The target was stringent starvation protein B from Sphingomonas.

Target sequence: MTDGLPDSLIPYDEIVQEALRAVVGRVLGSVQEAGALPGEHHFYITFKTQGPGVDIPKRLIERFPDEMTIVIQNRYWDLIVDDERFSVGLSFNQVPSKLVIPYSAITGFHDPAVNFELRFQALEGPDDGPEAHDAAENDGPIATPVEDGSNVVSVDFKRKK

Starting binder sequence: SLVRIAEHSLKFLRRLYAEANGKNAISKLEQILYPVEDWVEDLEEDLRRTGSEETREMLRETKEFRERIRRRIRRLQ

Folding the sequences together gives this model.
């Protein structure tokens, strides 16, 4: 909003990012409860494959050592969602795999049917690291609605203006 | 329908393709290639079930995109 304001002792950036990660959990939880994706919705989820708490087959880590994008659309099973993570069965090259992905490892969420998008910075470790909130190219969530009728949401905390 | 879902999905993947630049381009392209290959398989199964001309056209476009991604990866290697 304004330059010259003191640094906040309240970590608003982290709090907002955690809240936006909960949106992913809320969306996936509704799919779990319904037992099906509504309408033409489907999700691309990008996550750090070696992020804390990620549990996926080793061959996927070997192919995608930094990030991987999965699609929840046609052939998924055993979607289980809780407050900290989700797990899902997916096939990769016709090999069934179980993936366990904490929301903290997610770096992107996109629903192409309505062009809805969230972007995050992955958390590096459990309570570790000085919460270096400028460690990534994004300095926080950006939540600016796209005005052309798409549902792209990004949250941006203005530090200077 | 599967074709409509694929249409939305491929539009997003084509955006990611256009953004796959810089020193990490190969990695970004490989992340795109993987779901495109899955779409080819799903559309082939749908074509076998339905015989739909709409599915056939989408499959052709998806295979062309797959080849474009593969060629770009080869050029960057």
């Amino acid at each position: 909003m304004t330059d010259g304001l003191p640094d906040s002792l309240i970590p608003y950036d982290e709090i907002v990012q955690e809240a936006l990660r909960a949106v992913v959990g809320r969306v996936l939880g509704s799919v779990q409860e319904a037992g099906a994706l509504p309408g033409e919705h489907h999700f691309y989820i990008t996550f750090k494959t070696q992020g804390p708490g990620v549990d996926i087959p080793k061959r996927l880590i070997e192919r995608f050592p930094d990030e991987m994008t999965i699609v929840i659309q046609n052939r998924y099973w055993d979607l289980i969602v809780d407050d900290e993570r989700f797990s899902v069965g997916l096939s990769f090259n016709q090999v069934p795999s179980k993936l366990v992905i904490p929301y903290s490892a997610i770096t992107g969420f996109h629903d192409p049917a309505v062009n809805f998008e969230l972007r995050f910075q992955a958390l590096e470790g459990p309570d570790d690291g000085p919460e270096a909130h400028d460690a990534a190219e994004n300095d926080g969530p950006i939540a600016t609605p796209v005005e052309d009728g798409s549902n792209v949401v990004s949250v941006d905390f203005k530090r200077k203006k | 329908s599967l074709v409509r879902i694929a249409e939305h999905s491929l539009k997003f993947l084509r955006r990611l393709y256009a953004e796959a630049n810089g020193k990490n381009a190969i990695s970004k392209l490989e992340q795109i290639l993987y779901p495109v290959e899955d779409w080819v398989e799903d559309l082939e199964e749908d074509l076998r079930r339905t015989g739909s001309e709409e599915t056939r056209e989408m499959l052709r476009e998806t295979k062309e995109f797959r080849e474009r991604i593969r060629r770009r990866i080869r050029r960057l290697q």

All structures and binding outcomes described here were predicted by computer, and none was measured.

## Trial 1: positions 5 and 13

The substitutions I5->L and L13->F, both in the binder's first helix, came out far behind the starting design in the prediction. I5 had rested against target E40, H42 and Q73, and L13 against target Y44. The variant could not be placed reliably on the target. Both positions stayed hydrophobic, so altered shape or bulk may have spoiled the fit at one or both.

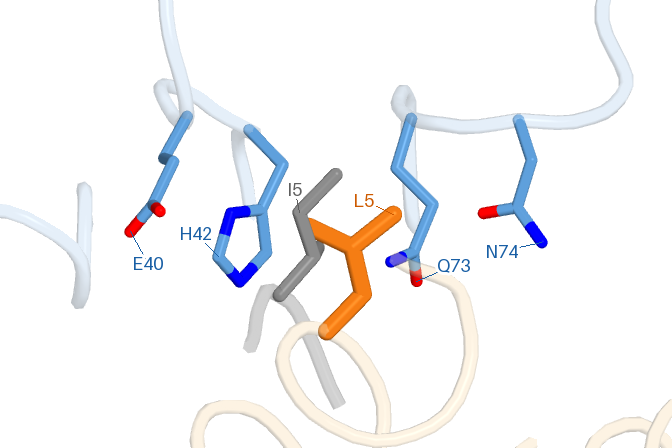
I5->L near target E40, H42, Q73 and N74, with the old side chain in gray, the new one in orange and target residues in blue. The close-ups each come from a single predicted structure, whose polar contacts are dashed; the text follows the consensus of the predictions, so the two can differ.

## Trial 2: positions 12 and 45

With F12->L and E45->K, the modelled interaction got weaker. Leucine still touched target Y44, H110 and P112, though it offered them no aromatic ring. In the second helix, lysine replaced a salt bridge to target R75 with a positive charge beside that arginine. Either the smaller side chain or the repulsion could have been responsible.

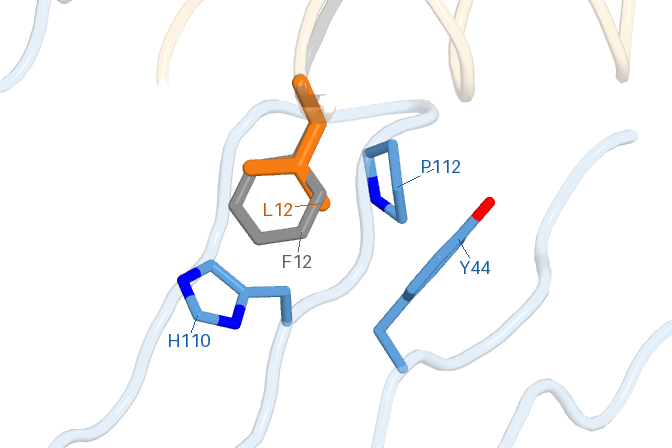
F12->L with target Y44, H110 and P112, the old binder superimposed on the new pose.

## Trial 3: positions 31 and 37

Introducing Q31->W and E37->W into the second helix left the design far behind in the prediction. Q31 had lain against target F64 and E67, whereas E37 had no persistent partner. No reliable binding pose emerged. Crowding at position 31 was a plausible cause, although the second tryptophan could not be excluded.

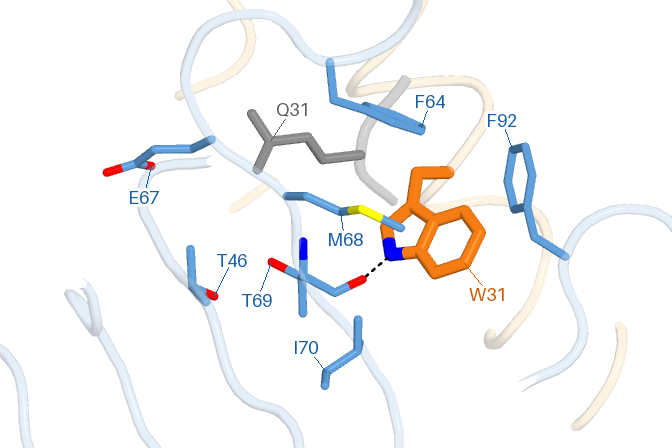
Q31->W among target T46, F64, E67, M68, T69, I70 and F92.

## Trial 4: positions 42 and 45

D42->E and E45->F together weakened the modelled interaction. Both original acids had formed salt bridges with target R75. The longer E42 kept its bridge, but F45 found no lasting contact, and binder F12 lost touch with target P112. As in trial 2, removing the acid at 45 accompanied a setback without being tested alone.

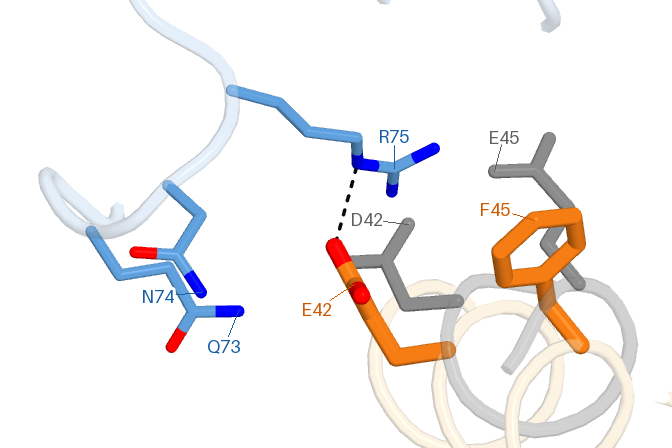
D42->E and E45->F beside target Q73, N74 and R75.

## Trial 5: position 2

L2->Q left the prediction essentially unchanged. Near the start of the first helix, leucine had only grazed target Q73. Glutamine formed a hydrogen bond to target N74, and binder S9 gained one to target H42. Such bonds may offer little when water can satisfy the same groups. The starting design remained the parent.

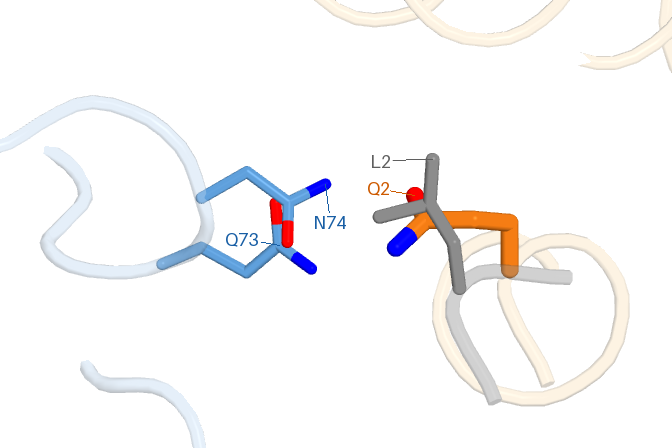
L2->Q next to target Q73 and N74.

## Trial 6: positions 8 and 24

The variant carrying H8->K and N24->Y came out ahead in the prediction. In the first helix, K8 kept the histidine's contacts with target P112 and A113, while adding a salt bridge to target E40 and a hydrogen bond to the A113 backbone. In the binder's loop, Y24 lay against target P65 and D66, where asparagine had made no stable contact.

Lysine's long, charged side chain suited an acidic neighbor, and aromatic rings often sit well against proline, so either substitution could have helped. Some first-helix contacts loosened, while binder Q31 gained contacts with the target's E67 backbone and M68. This variant became the parent.

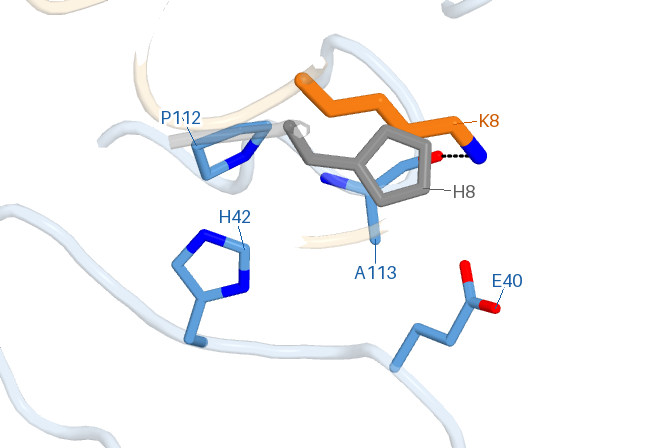
H8->K with target E40, H42, P112 and A113.

## Trial 7: position 35

The modelled interaction got stronger with P35->L. In the parent, this second-helix proline touched only target Y44, whereas leucine reached Y44, T69 and V71 on the target's strands. Binder W39 also regained a hydrogen bond to target Y44, although binder K8 lost its salt bridge.

Leucine probably covered this largely nonpolar patch more fully. It may also have steadied the helix by supplying the backbone NH that proline lacks. L35 was carried forward.

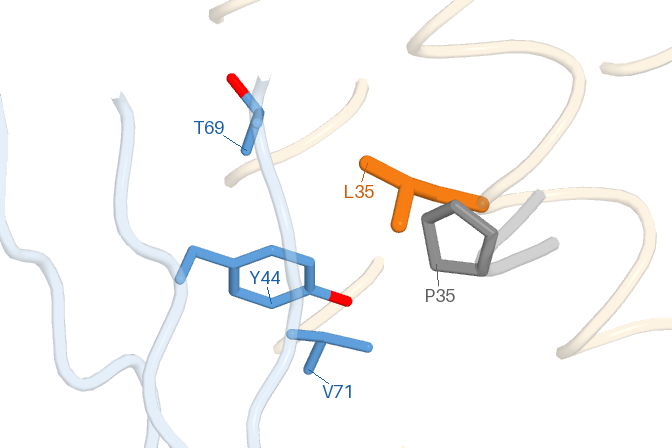
P35->L against target Y44, T69 and V71.

## Trial 8: positions 9 and 31

S9->D combined with Q31->N came out ahead in the prediction. D9 kept the serine's hydrogen bond to target Y44, added one to H42 and touched P112. N31 retained the glutamine's contacts with target F64, M68 and T69, including a hydrogen bond to the T69 backbone. Binder S27 now met target F64, while binder R4 lost its salt bridge to target E40.

Position 9 showed the more visible change, but this pair alone could not reveal which substitution mattered. Both passed into the new parent.

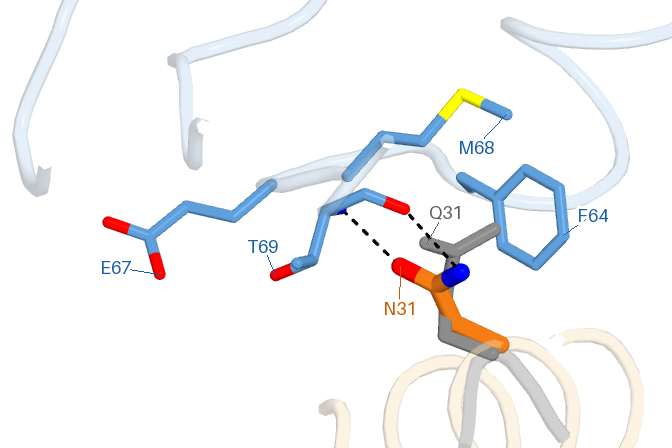
Q31->N beside target F64, E67, M68 and T69.

## Trial 9: positions 19 and 42

E19->Y and D42->G made no appreciable difference to the prediction. E19 gave up a salt bridge to target R119, and its replacement touched target A143 as the binder shifted position. Glycine abandoned the bridge from position 42 to target R75. Neither bridge appeared essential, though the new contact may have offset some loss. The parent was retained.

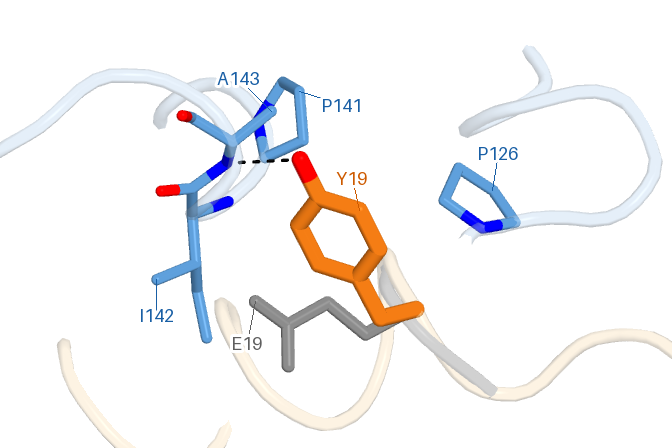
E19->Y near target P126, P141, I142 and A143, the old binder superimposed on the new pose.

## Trial 10: position 41

After E41->V, the design stayed level with the parent in the prediction. Neither side chain at this second-helix position engaged the target consistently. Binder D38 lost its salt bridge to target R75 at no evident cost, and the substitution was not kept.

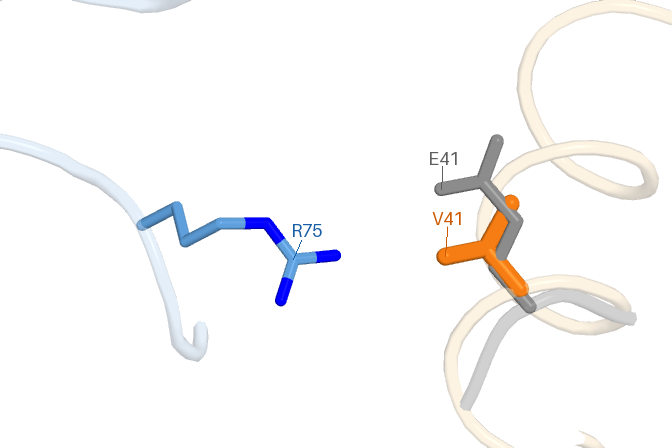
E41->V in the vicinity of target R75.

## Trial 11: positions 31 and 34

N31->Q and Y34->E put the design behind in the prediction. Glutamine touched the same target residues as asparagine. E34 exchanged the tyrosine's contact with target F92 for a salt bridge to R63 and a hydrogen bond to the N93 backbone, while binder E30 lost its own bridge to R63.

The binder also moved, and its L35 lost contact with target Y44 and T69. The new polar bonds may not have compensated for this poorer seating.

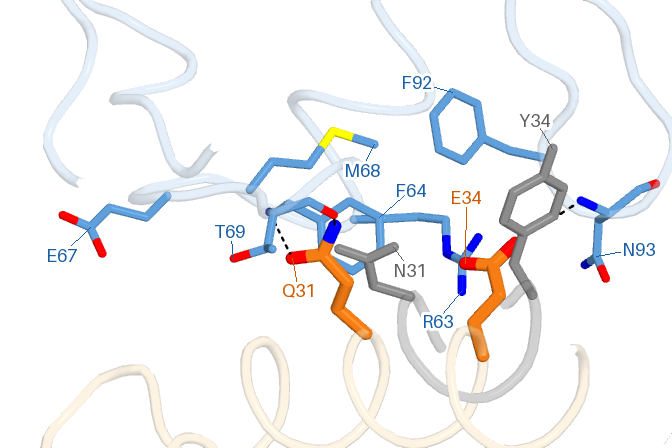
N31->Q and Y34->E with target R63, F64, E67, M68, T69, F92 and N93.

## Trial 12: position 38

The modelled interaction held steady with D38->E. Aspartate had formed a salt bridge to target R75, whereas the longer glutamate merely brushed V71, R75 and S91. This second-helix bridge again seemed dispensable, and the parent stood.

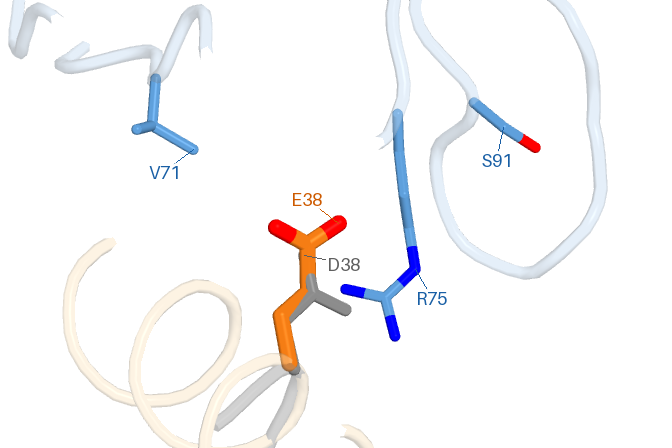
D38->E near target V71, R75 and S91.

## Trial 13: positions 19 and 31

The pair E19->Q and N31->T weakened the modelled interaction. Neutral Q19 lost the salt bridge to target R119. T31 still lay against target F64, M68 and T69 but made no hydrogen bond to the T69 backbone, which bonded to binder Y34 instead. Binder S27 also left target F64.

Because trial 9 had tolerated losing the R119 bridge, the short, branched threonine was the likelier cause.

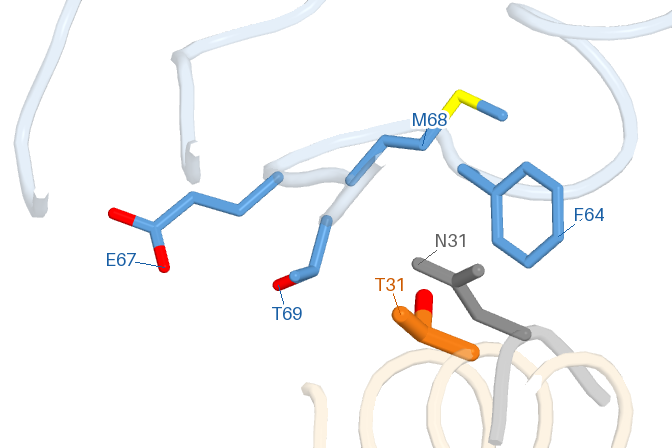
N31->T beside target F64, E67, M68 and T69.

## Trial 14: positions 34 and 41

With Y34->E and E41->R, the design came out neither ahead nor behind in the prediction. E34 again bonded to target R63 and the N93 backbone, this time while still touching F92. R41 found no regular partner. The parent was kept, but the tolerance of E34 suggested that N31->Q had driven the setback in trial 11.

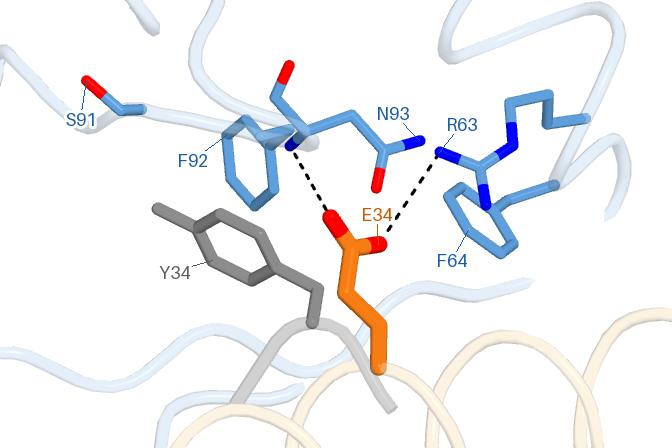
Y34->E among target R63, F64, S91, F92 and N93.

## Trial 15: positions 12 and 31

F12->Y together with N31->Q made the modelled interaction much weaker. Y12 kept the contacts with target Y44 and H110. Q31 hydrogen-bonded to both the backbone and side chain of target T69 but no longer rested against M68. The binder was displaced, and its I5, S27 and L35 lost contact with target E40, F64 and V71, respectively.

Both occasions on which glutamine returned brought a shifted pose, suggesting that its extra length hindered close seating. The added hydroxyl at position 12 may have deepened the loss.

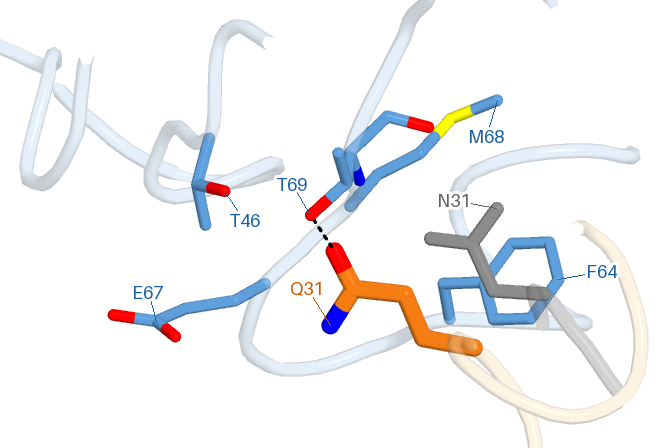
N31->Q with target T46, F64, E67, M68 and T69.

## Trial 16: positions 27 and 34

The prediction hardly moved with S27->E and Y34->D. At position 27, contact passed from target F64 to P65. D34 left target F92 and formed a salt bridge to R63, as binder E30 lost its own. Position 34 thus seemed to accept either an aromatic ring or an acid, perhaps because both kinds of partner lay within reach. Neither substitution was kept.

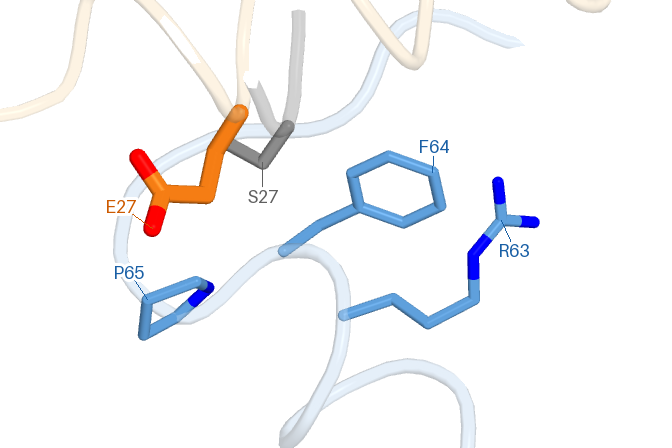
S27->E next to target R63, F64 and P65.

## Trial 17: positions 16 and 24

L16->F and Y24->D came out behind in the prediction. In the first helix, phenylalanine made fuller contact with target T69 than leucine had. In the loop, aspartate gave up the tyrosine's contacts with target P65 and D66 and set a negative charge near D66. Binder S27 also lost target F64. Lost surface contact and repulsion offered a reasonable explanation, although the bulkier F16 may have contributed.

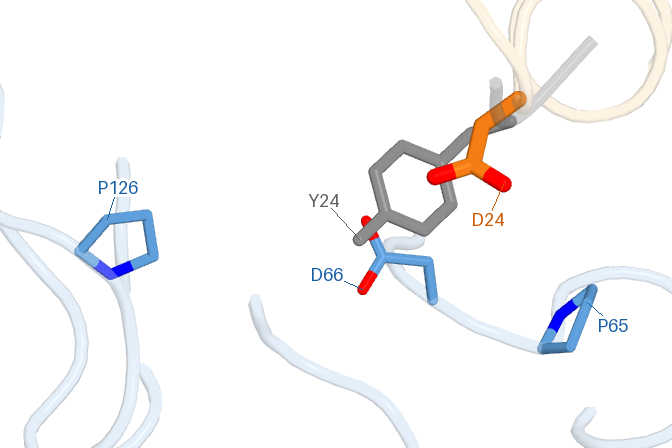
Y24->D near target P65, D66 and P126.

## Trial 18: positions 9 and 38

With D9->Y and D38->E, the modelled interaction became much weaker. E38 kept the salt bridge to target R75 and had been neutral alone, which pointed to position 9. Tyrosine touched target H42, Y44, P112 and A113 and hydrogen-bonded to D111 and the H42 backbone, but lost the aspartate's bonds to the H42 and Y44 side chains.

These extensive contacts did not explain so large a loss. The ring may have been too bulky for the site, or the bond to target Y44 may have been important.

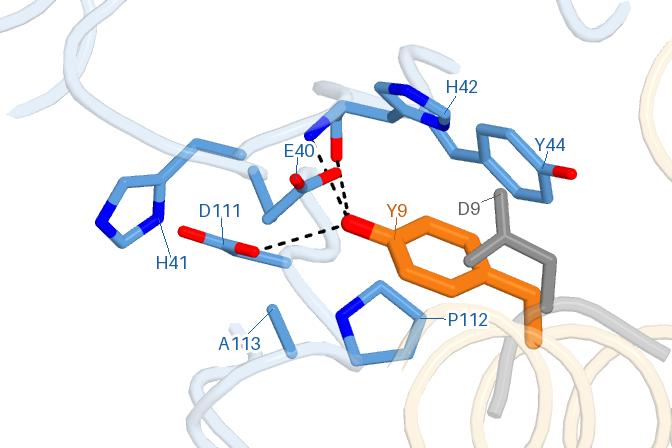
D9->Y among target E40, H41, H42, Y44, D111, P112 and A113.

## Trial 19: position 9

The reversion D9->S finished about even with the parent in the prediction. Serine kept the hydrogen bond to target Y44 but lost the bond to H42 and the contact with P112, while binder K8 and L13 regained contact with target A113 and Y44. Since either small polar residue served, the gain in trial 8 probably came mainly from Q31->N. The parent kept D9.

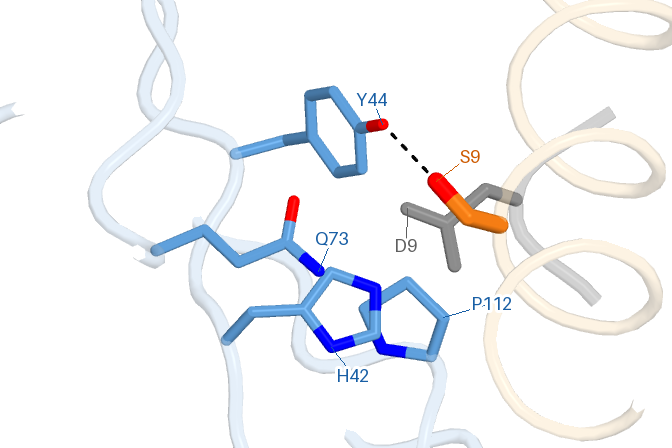
D9->S with target H42, Y44, Q73 and P112.

## The final design

The best design overall was that of trial 8, carrying H8->K, S9->D, N24->Y, Q31->N and P35->L. It came out far ahead of the starting design in the prediction, with a confidently modelled interface.

Final binder sequence: SLVRIAEKDLKFLRRLYAEANGKYAISKLENILYLVEDWVEDLEEDLRRTGSEETREMLRETKEFRERIRRRIRRLQ

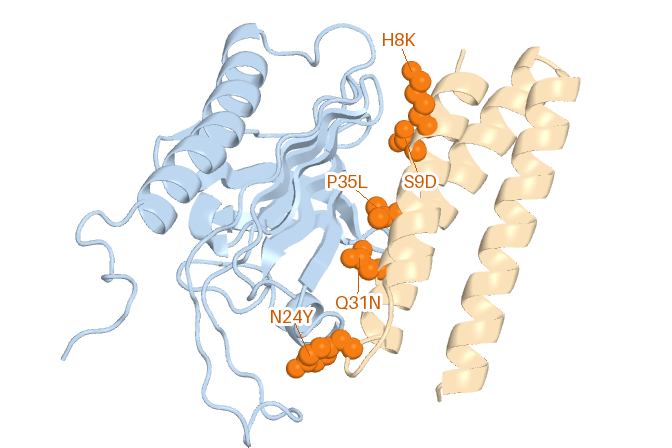
The final complex, with the target in pale blue, the binder in pale orange and side chains that differ from the start as orange spheres.

The predictions favored a binder seated closely on the target's strands around Y44, M68, T69 and V71. The clearest preferences were leucine over proline at binder position 35, covering the nonpolar patch, and asparagine at 31, whose short amide reached the T69 backbone. Position 9 suited a small polar residue, aspartate or serine, able to hydrogen-bond to target Y44, as binder W39 also did. Paired substitutions gave less direct support to phenylalanine at 12 against target Y44 and H110, lysine at 8 beside target P112 and A113, and tyrosine at 24 against target P65 and D66.

The surrounding charged contacts were more forgiving. Binder positions 19, 38 and 42 could give up salt bridges with little predicted effect, position 34 accepted tyrosine or an acid, and extra hydrogen bonds did not reliably help. The predictions argued against bulky rings at 9 and 31, glutamine or threonine at 31, and the combination of I5->L with L13->F. More tentatively, they disfavored removing the acid at 45 and placing like charges beside target R75 or D66.